# Designing a nanobody against thioredoxin-dependent peroxiredoxin

An arginine projecting from a helix was the most distinctive residue of this site on thioredoxin-dependent peroxiredoxin, a peroxide-reducing enzyme. Much of the surrounding surface consisted of small residues: alanines, glycines and threonines.

Target sequence: MSELKIGDPAPDFNLAADGGRTIKLSDCRGKAVVVYFYPKDDTPGCTTEAQSFSALKPEFDALGVRIIGISPDTAAKHDRFKAKHGLAVDLAADTDSATCAAYGVWAEKSMYGKTYMGVERSTFLIKADGTIAQIWRKVKVPGHAEAILEAARGL

Starting nanobody: EVQLLESGGGEVQPGGSLRLSCAASGFTVGLSIMSWYRQAPGKQREWVSVIERDGSIDYAESVKGRFTISRDNAKNTLYLQMSSLRAEDTAVYYCTSELRDLLVPGTSYVYWGQGTLVTVKP

Modelled complex:
């Protein structure tokens, strides 16, 4: 399958999330949505990324833009992660990795000579009509949330 | 049809104990992720505890050491044993289950009970 492109419909999802909620992307029509994919709760890079988005959440709220973080962790693990670090962003649980695969971010990784499947850190800016406005792949965390906020202002 | 019915709430003095029960039907408690949440008046809902499918247990820091989550697979029931109760534990307590849709990839649901009120007198 070809990679998602700007202008494509963002693949829908219907995932359990922190707070005992369910998040369905198609329910977010009328608002732009930032969907960011990260490998694993409570690791240094993923924690910094979630904290950065949480710090900017009031500015995203002022634009009417929703922020959803997605990883393969369970919703219960998201609850613990959110409580431990005081995070303000919604975290959805892609426990069968099907949403990650649909977005093209579920990839083979190699570490110390072992291979495993994991999330390639990526962010999608989705317009109010559900189409993809911008894509960031292989994200490096420093400055990223600020770059996303600036892109969201340009919608 | 998935149903969760909480019971065991009531009024208690500070330092007291209560045991909450959550009777489940339409799915197997022992094969599910089961959690407790609570919501105090005028506050956001907060996570309290979880028991994972594999039996792993975790607690919110505010209740660790005072609350114990457990399940009885023969009765298909989840429990929350609460002890050393404090005024800040006053809330409606909700049982939840997280179930993955095995037919539609990337789809899961969280089911909620109606809640049981716990009041710890000042």
């Amino acid at each position: 399958m070809s990679e998602l492109k700007i202008g494509d419909p963002a693949p829908d999802f219907n995932l359990a999330a922190d707070g005992g909620r369910t998040i369905k992307l198609s329910d977010c029509r009328g608002k732009a949505v930032v969907v960011y994919f990260y490998p694993k709760d409570d690791t240094p890079g993923c924690t910094t990324e979630a904290q950065s988005f949480s710090a900017l959440k009031p500015e995203f709220d002022a634009l009417g833009v929703r922020i959803i973080g997605i990883s393969p962790d369970t919703a219960a693990k998201h609850d613990r992660f959110k409580a431990k670090h005081g995070l303000a962003v919604d975290l959805a649980a892609d426990t069968d990795s099907a949403t990650c695969a649909a977005y093209g971010v579920w990839a083979e990784k190699s570490m110390y000579g072992k291979t495993y499947m994991g999330v390639e850190r990526s962010t999608f800016l989705i317009k109010a009509d559900g189409t993809i406005a911008q894509i960031w792949r292989k994200v490096k965390v420093p400055g990223h949330a600020e770059a996303i906020l600036e892109a969201a202002r340009g919608l | 049809e998935v149903q969760l019915l909480e019971s065991g709430g009531g009024e208690v003095q500070p330092g007291g104990s209560l045991r909450l029960s959550c009777a489940a039907s339409g799915f197997t408690v022992g094969l599910s992720i089961m959690s407790w949440y609570r919501q105090a008046p005028g506050k956001q809902r907060e996570w309290v505890s979880v028991i994972e499918r594999d039996g792993s247990i975790d607690y919110a820091e505010s209740v660790k050491g005072r609350f114990t989550i457990s399940r009885d697979n023969a009765k298909n029931t989840l429990y929350l044993q609460m002890s050393s109760l404090r005024a800040e534990d006053t809330a409606v307590y909700y049982c939840t289950s997280e179930l993955r849709d095995l037919l539609v990839p990337g789809t899961s649901y969280v089911y909620w009970g109606q809640g049981t009120l716990v009041t710890v007198k000042p």

All structures and outcomes here were computed, and none was tested by experiment. Numbering runs sequentially along each chain rather than following an antibody scheme.

In the starting model, the binder's CDR2 Asp58 formed a salt bridge with that arginine, Arg80. Framework residues Tyr37, Trp47 and Trp112 together covered target Gly19, Gly20, Asp79 and Arg80, while CDR3 lay along target Asn14, Ala16 and Asp96. A script made each candidate by changing the template, meaning the best design so far.

## p.Ser108Leu and p.Tyr109Arg

In CDR3, Ser108 hydrogen-bonded to the target backbone at Asn14 and Ala16, and Tyr109 grazed target Asn14 and Thr22. With leucine and arginine in their places, the candidate ranked far higher and became the template.

The pose shifted. Leu108 rested against target Thr74 and Thr95, Arg109 had no lasting partner, and binder Val50 and Glu52 engaged target Arg80. Contact with the threonine methyl groups may have outweighed the lost hydrogen bonds, although the two changes were not separated.

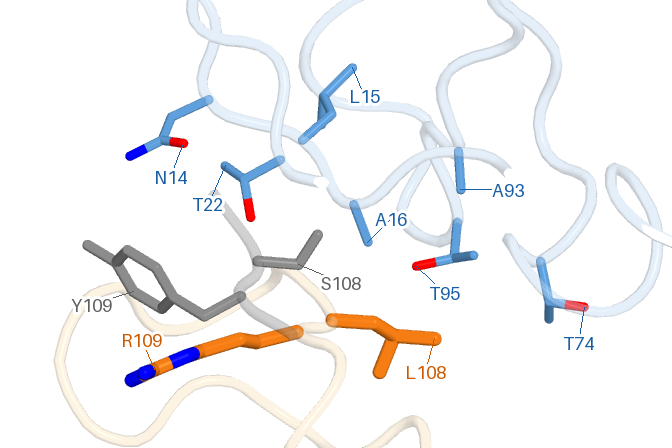
Changes p.Ser108Leu and p.Tyr109Arg, with old side chains gray, new ones orange and target residues, including Asn14, Thr74 and Thr95, blue. Dashes in these pictures mark polar contacts in a single prediction; the text goes by what most predictions agree on, which may be fewer bonds.

## p.Ile57Tyr and p.Arg109Tyr

Tyrosines replaced CDR2 Ile57, which only brushed target Arg80, and the unpartnered Arg109 of CDR3. The predicted effect was strongly negative. No reliable binding pose emerged, which the sparse contacts of the old residues did not explain.

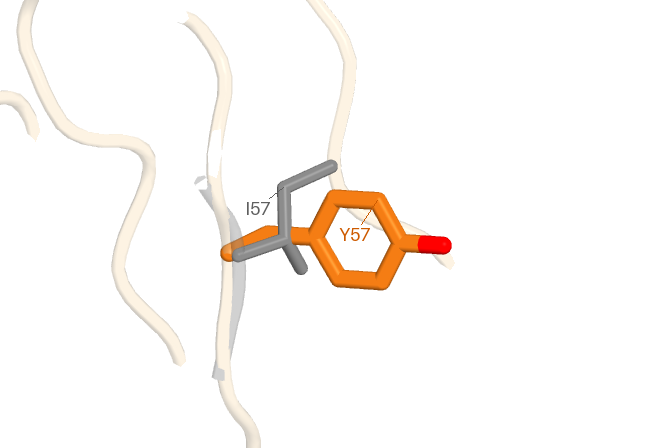
Change p.Ile57Tyr, overlaid on the template's pose, with no target residue near enough to draw.

## p.Asp58Glu and p.Gly106Tyr

Binder Asp58, salt-bridged to target Arg80, was lengthened to glutamate, and Gly106, at the edge of target Asp96, became tyrosine. This candidate ranked far lower and could not be placed with confidence. Glutamate kept the charge but perhaps spoiled the geometry, and tyrosine may have restricted the loop.

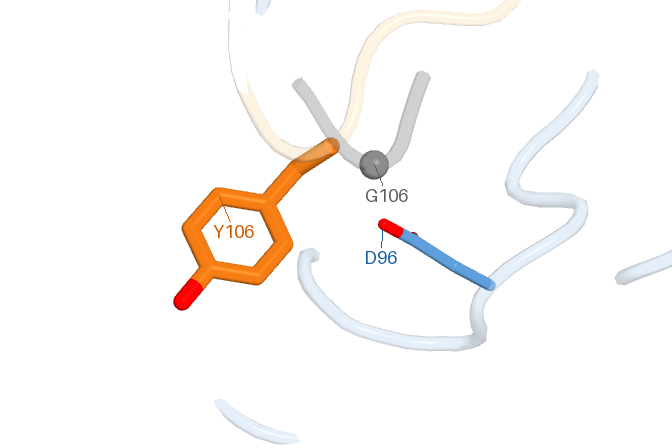
Change p.Gly106Tyr near target Asp96, overlaid on the template's pose.

## p.Leu108Arg and p.Val110Ala

Binder Leu108 lay against target Thr74 and Thr95, and Val110 against target Gly20. Exchanging them for arginine and alanine was predicted to destabilize the complex greatly. The pose became uncertain, plausibly because one nonpolar side chain turned charged while the other shrank.

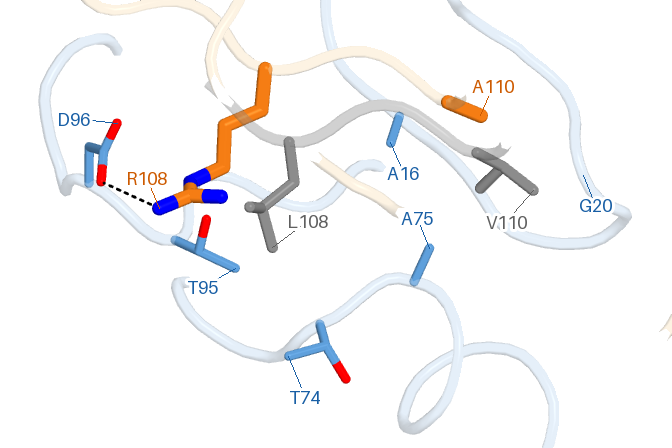
Changes p.Leu108Arg and p.Val110Ala, with target Gly20, Thr74 and Thr95.

## p.Leu108Ser and p.Val110Leu

Here the leucine on the target's threonine pair reverted to serine, and the valine over target Gly20 grew to leucine. The modelled interface deteriorated sharply.

In a shifted pose, Ser108 recovered its original hydrogen bonds and Leu110 touched target Ala16 and Gly20. However, binder Tyr37 and Trp112 lost their bonds to the Gly20 backbone, and binder Glu98 lost one to target Ala76. The recovered contacts apparently did not compensate.

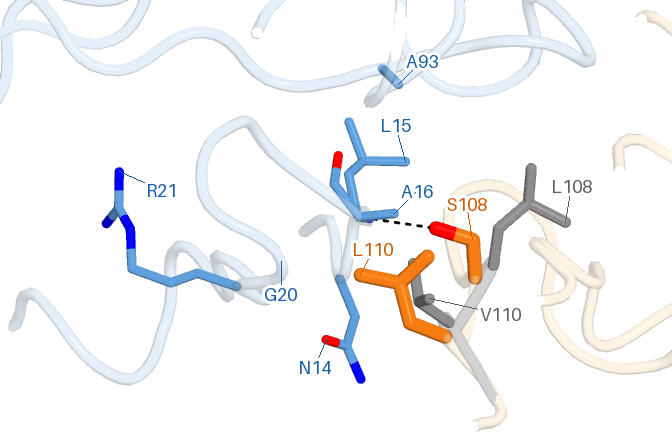
Changes p.Leu108Ser and p.Val110Leu near target Asn14, Ala16 and Gly20, with the template overlaid on the new pose.

## p.Asp58Glu and p.Arg109Val

Glutamate again replaced the aspartate paired with target Arg80, while binder Arg109, which lacked a stable contact, became valine. The candidate ranked much worse, with no dependable pose. The repeat cast suspicion on Glu58, though losing Arg109 could also have mattered.

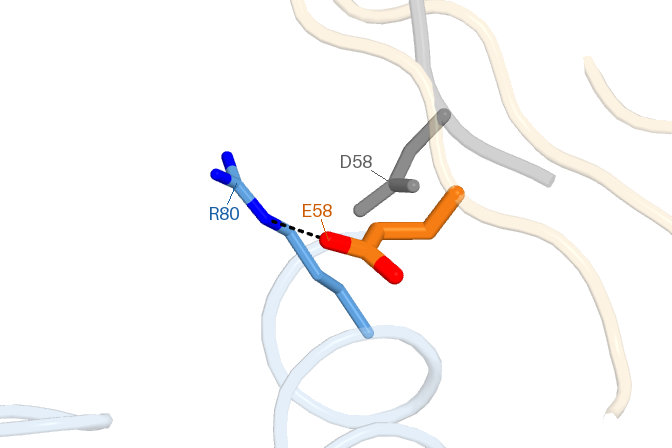
Change p.Asp58Glu beside target Arg80.

## p.Gly106Val and p.Arg109Thr

Binder Gly106 skimmed target Asp96, and Arg109 had no regular partner. Introducing valine and threonine had a large negative predicted effect, leaving the placement unresolved. Direct contacts offered no explanation, but two beta-branched residues may have altered the shape of CDR3.

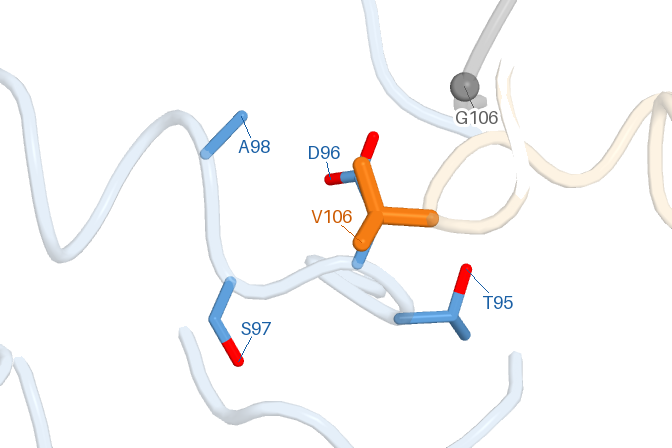
Change p.Gly106Val, overlaid on the template's pose near target Thr95, Asp96 and Ser97.

## p.Leu102Arg and p.Val104Arg

Arginines replaced CDR3 Leu102 and Val104, neither of which contacted the target consistently. The modelled interface improved, and both changes were carried forward in the new template.

Arg102 remained free, and Arg104 only brushed target Asn14, so the contacts did not account for the gain. Removing exposed hydrophobic groups, or adding positive charge near target Asp96, might have helped.

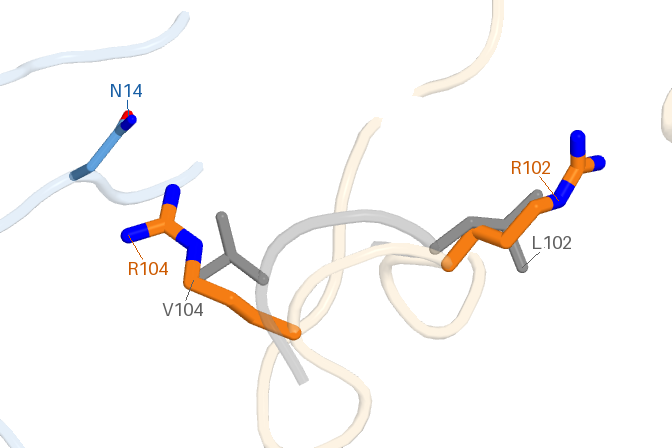
Changes p.Leu102Arg and p.Val104Arg, with target Asn14.

## p.Leu108Ser and p.Arg109Tyr

Binder Leu108, on target Thr74 and Thr95, and Arg109, now just reaching target Ala16, returned to their starting identities. The reversal ranked far below the template.

The pose moved, Ser108 bonded to target Asn14 and Ala16 again, and binder Arg100 formed a salt bridge with target Asp96. These polar contacts seemed a poor exchange for the arrangement with leucine on the threonines.

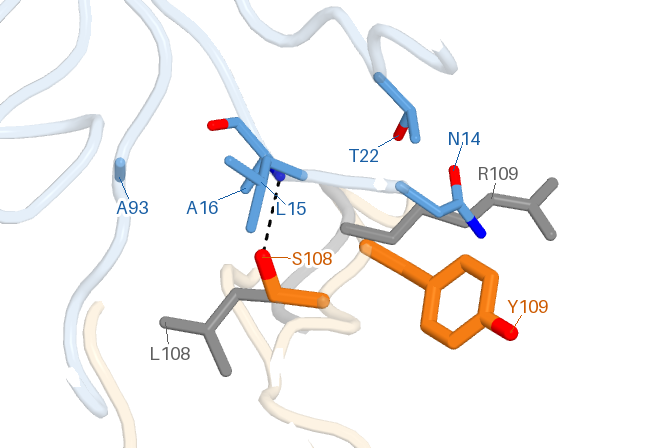
Changes p.Leu108Ser and p.Arg109Tyr near target Asn14, Ala16 and Thr22, with the template overlaid on the new pose.

## p.Asp58Tyr and p.Glu98Ser

Two binder acids were replaced. Asp58 paired with target Arg80, while CDR3 Glu98 touched target Thr74 and hydrogen-bonded to the backbone of Ala75 and Ala76. The changes were predicted to destabilize the complex substantially.

Tyr58 met Arg80 without a salt bridge, Ser98 lost hold of the target, and binder Leu108 left target Thr95. New salt bridges from binder Arg104 to target Asp94 and Asp96 did not make up for this. A carboxylate suits the free backbone NH groups at the start of a helix, which serine was probably too short to reach.

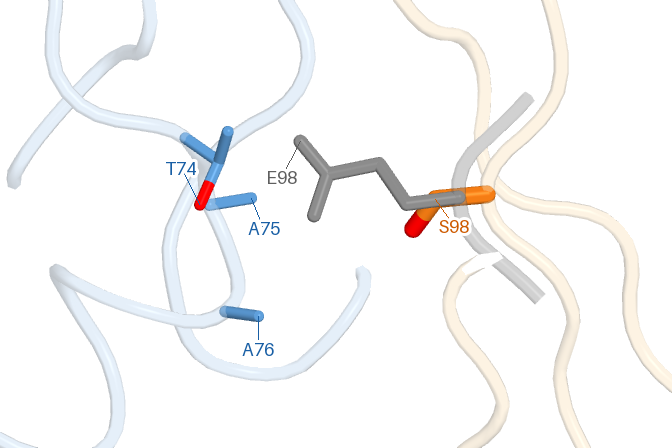
Change p.Glu98Ser beside target Thr74, Ala75 and Ala76.

## p.Gly106Lys and p.Thr107Gln

Lysine and glutamine replaced CDR3 Gly106 and Thr107, both in marginal contact with target Thr95 and Asp96. The ranking was essentially unchanged, and the template was kept.

Both new residues leaned on Asp96, which also gained a salt bridge from binder Arg104. The cost of ordering and desolvating flexible side chains may have cancelled any benefit.

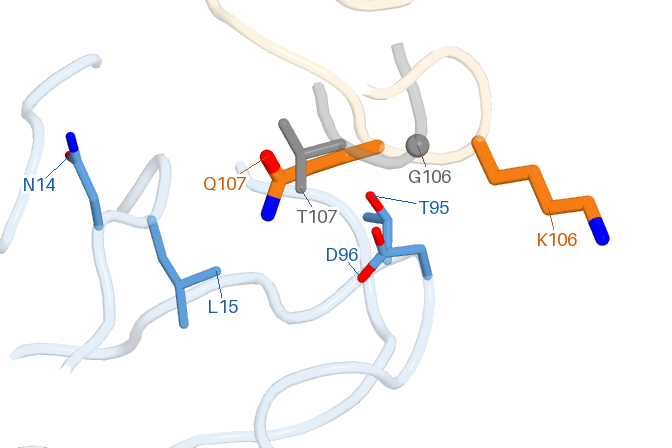
Changes p.Gly106Lys and p.Thr107Gln, with target Asn14, Thr95 and Asp96.

## p.Ile57Thr and p.Leu108Ser

Binder Ile57, at the fringe of target Arg80, became threonine, and Leu108, on the threonine pair, became serine. The candidate ranked far worse.

Thr57 made no persistent contact, and Ser108 returned to the target backbone at Asn14 and Ala16. Serine had now fared badly alongside three different changes, suggesting that the leucine mattered.

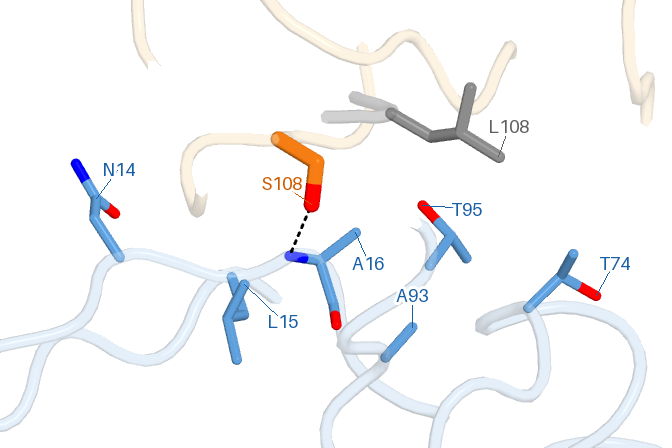
Change p.Leu108Ser among target Asn14, Ala16, Thr74 and Thr95.

## p.Arg104Ala and p.Leu108Asp

Alanine replaced binder Arg104, which lightly touched target Asn14, and aspartate replaced Leu108 on target Thr74 and Thr95. The modelled interface deteriorated severely, and no credible pose remained. Aspartate would have offered the threonine methyl groups little and may have been repelled by target Asp96, especially with an arginine also gone.

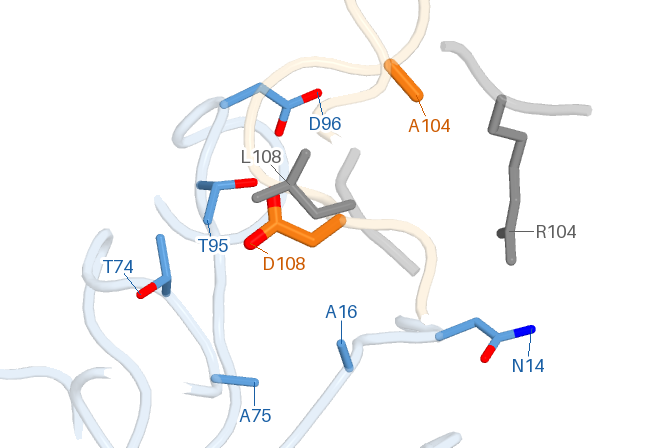
Changes p.Arg104Ala and p.Leu108Asp, overlaid on the template's pose near target Asn14, Thr74, Thr95 and Asp96.

## p.Glu52Gln and p.Glu98Phe

Binder Glu52 formed a salt bridge with target Arg80, and Glu98 held the target backbone at Ala75 and Ala76. With glutamine and phenylalanine, the predicted effect was heavily negative. The binder had no settled position, probably because glutamine lacked the charge and the phenyl ring could not replace the hydrogen bonds.

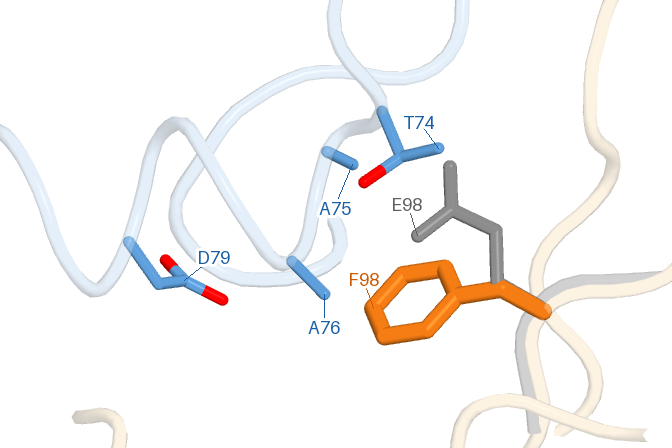
Change p.Glu98Phe, overlaid on the template's pose beside target Thr74, Ala75, Ala76 and Asp79.

## p.Asp58Glu and p.Arg104Asp

Binder Asp58, partnered with target Arg80, became glutamate, while Arg104, close to target Asn14, had its charge reversed. The candidate ranked much lower, without a trustworthy pose. Every Glu58 candidate had ended this way, suggesting that length mattered as well as charge, although Asp104 may have contributed here.

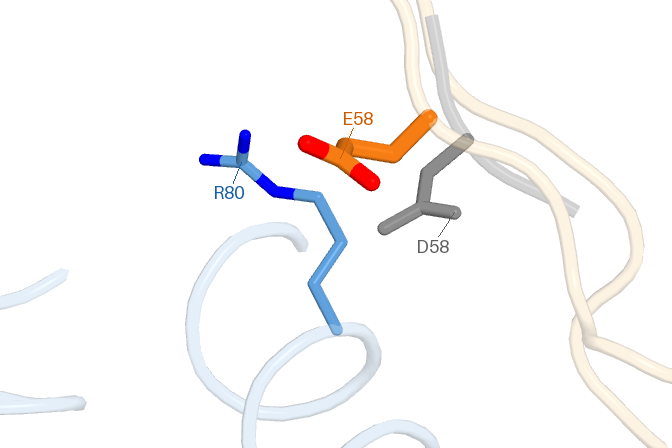
Change p.Asp58Glu, with target Arg80.

## p.Ser56Tyr and p.Gly106His

Aromatic side chains replaced CDR2 Ser56, which grazed target Arg80, and CDR3 Gly106, which grazed target Thr95 and Asp96. A large destabilization of the complex was predicted.

Yet Tyr56 lay against Arg80 and hydrogen-bonded to it, and His106 contacted Asp96. These added contacts left the decline unexplained.

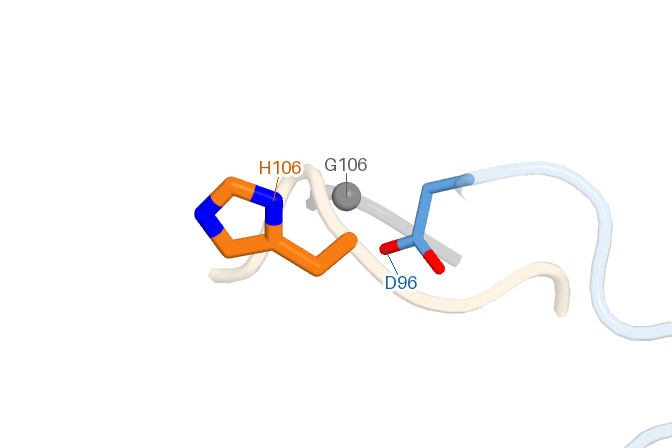
Change p.Gly106His beside target Asp96.

## p.Asp58Met and p.Leu108Tyr

Methionine replaced the binder's aspartate at target Arg80, and tyrosine replaced its leucine at target Thr74 and Thr95. This pair ranked far worse and gave no convincing pose. Methionine could not form the salt bridge, and tyrosine may have been too large for the threonine patch.

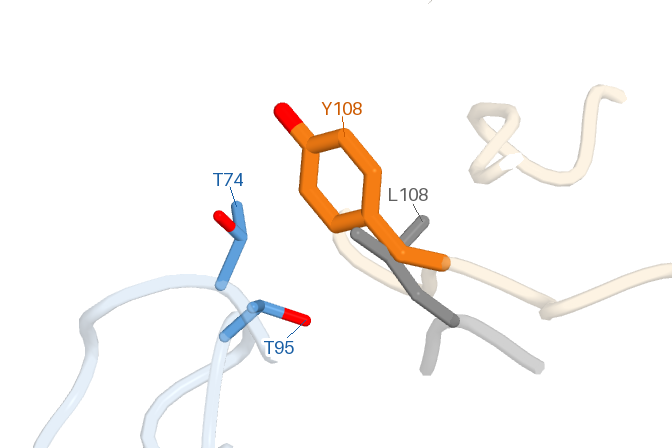
Change p.Leu108Tyr, with target Thr74 and Thr95.

## p.Leu108Gly and p.Val110Leu

Binder Leu108, on the threonine pair, was cut back to glycine, and Val110, over target Gly20, became leucine. The predicted effect was markedly negative.

Gly108 only skimmed target residues Asn14 to Ala16. Leu110 reached target Ala16 and Gly20, but binder Tyr37 and Trp112 lost their Gly20 hydrogen bonds. Both Leu110 candidates shared that loss, so the larger side chain may have pushed the framework away.

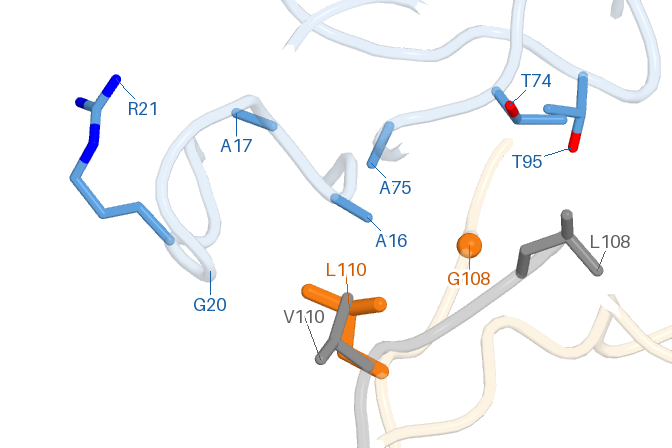
Changes p.Leu108Gly and p.Val110Leu, with target Ala16, Gly20, Thr74 and Thr95.

## The final design and what the target favored

The best design combined p.Leu102Arg, p.Val104Arg, p.Ser108Leu and p.Tyr109Arg. It ranked far higher than the starting nanobody, and its interface was predicted with confidence.

Final sequence: EVQLLESGGGEVQPGGSLRLSCAASGFTVGLSIMSWYRQAPGKQREWVSVIERDGSIDYAESVKGRFTISRDNAKNTLYLQMSSLRAEDTAVYYCTSELRDRLRPGTLRVYWGQGTLVTVKP

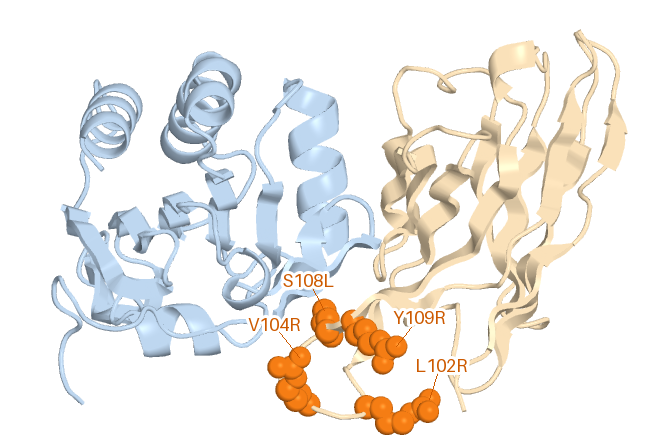
The final complex, with the target pale blue, the binder pale orange and side chains that differ from the start as orange spheres.

Because changes came in pairs, individual preferences remained inferences. The predictions favored acids at binder positions 52 and 58 around target Arg80, specifically aspartate at 58, and glutamate at 98 against the target backbone at Ala75 and Ala76. They also favored a medium-sized aliphatic residue, Leu108, on target Thr74 and Thr95, and the compact Val110 over target Gly20. Binder Ile33, Tyr37, Trp47, Val50 and Trp112 completed the interface but were never varied. Arginines at binder positions 102, 104 and 109 accompanied the gains despite making little direct contact.

The predictions argued against removing those acids, lengthening Asp58, resizing Val110, or placing a small, charged or aromatic residue at 108. Extra contacts with target Asp96 brought no predicted advantage in the candidates that made them.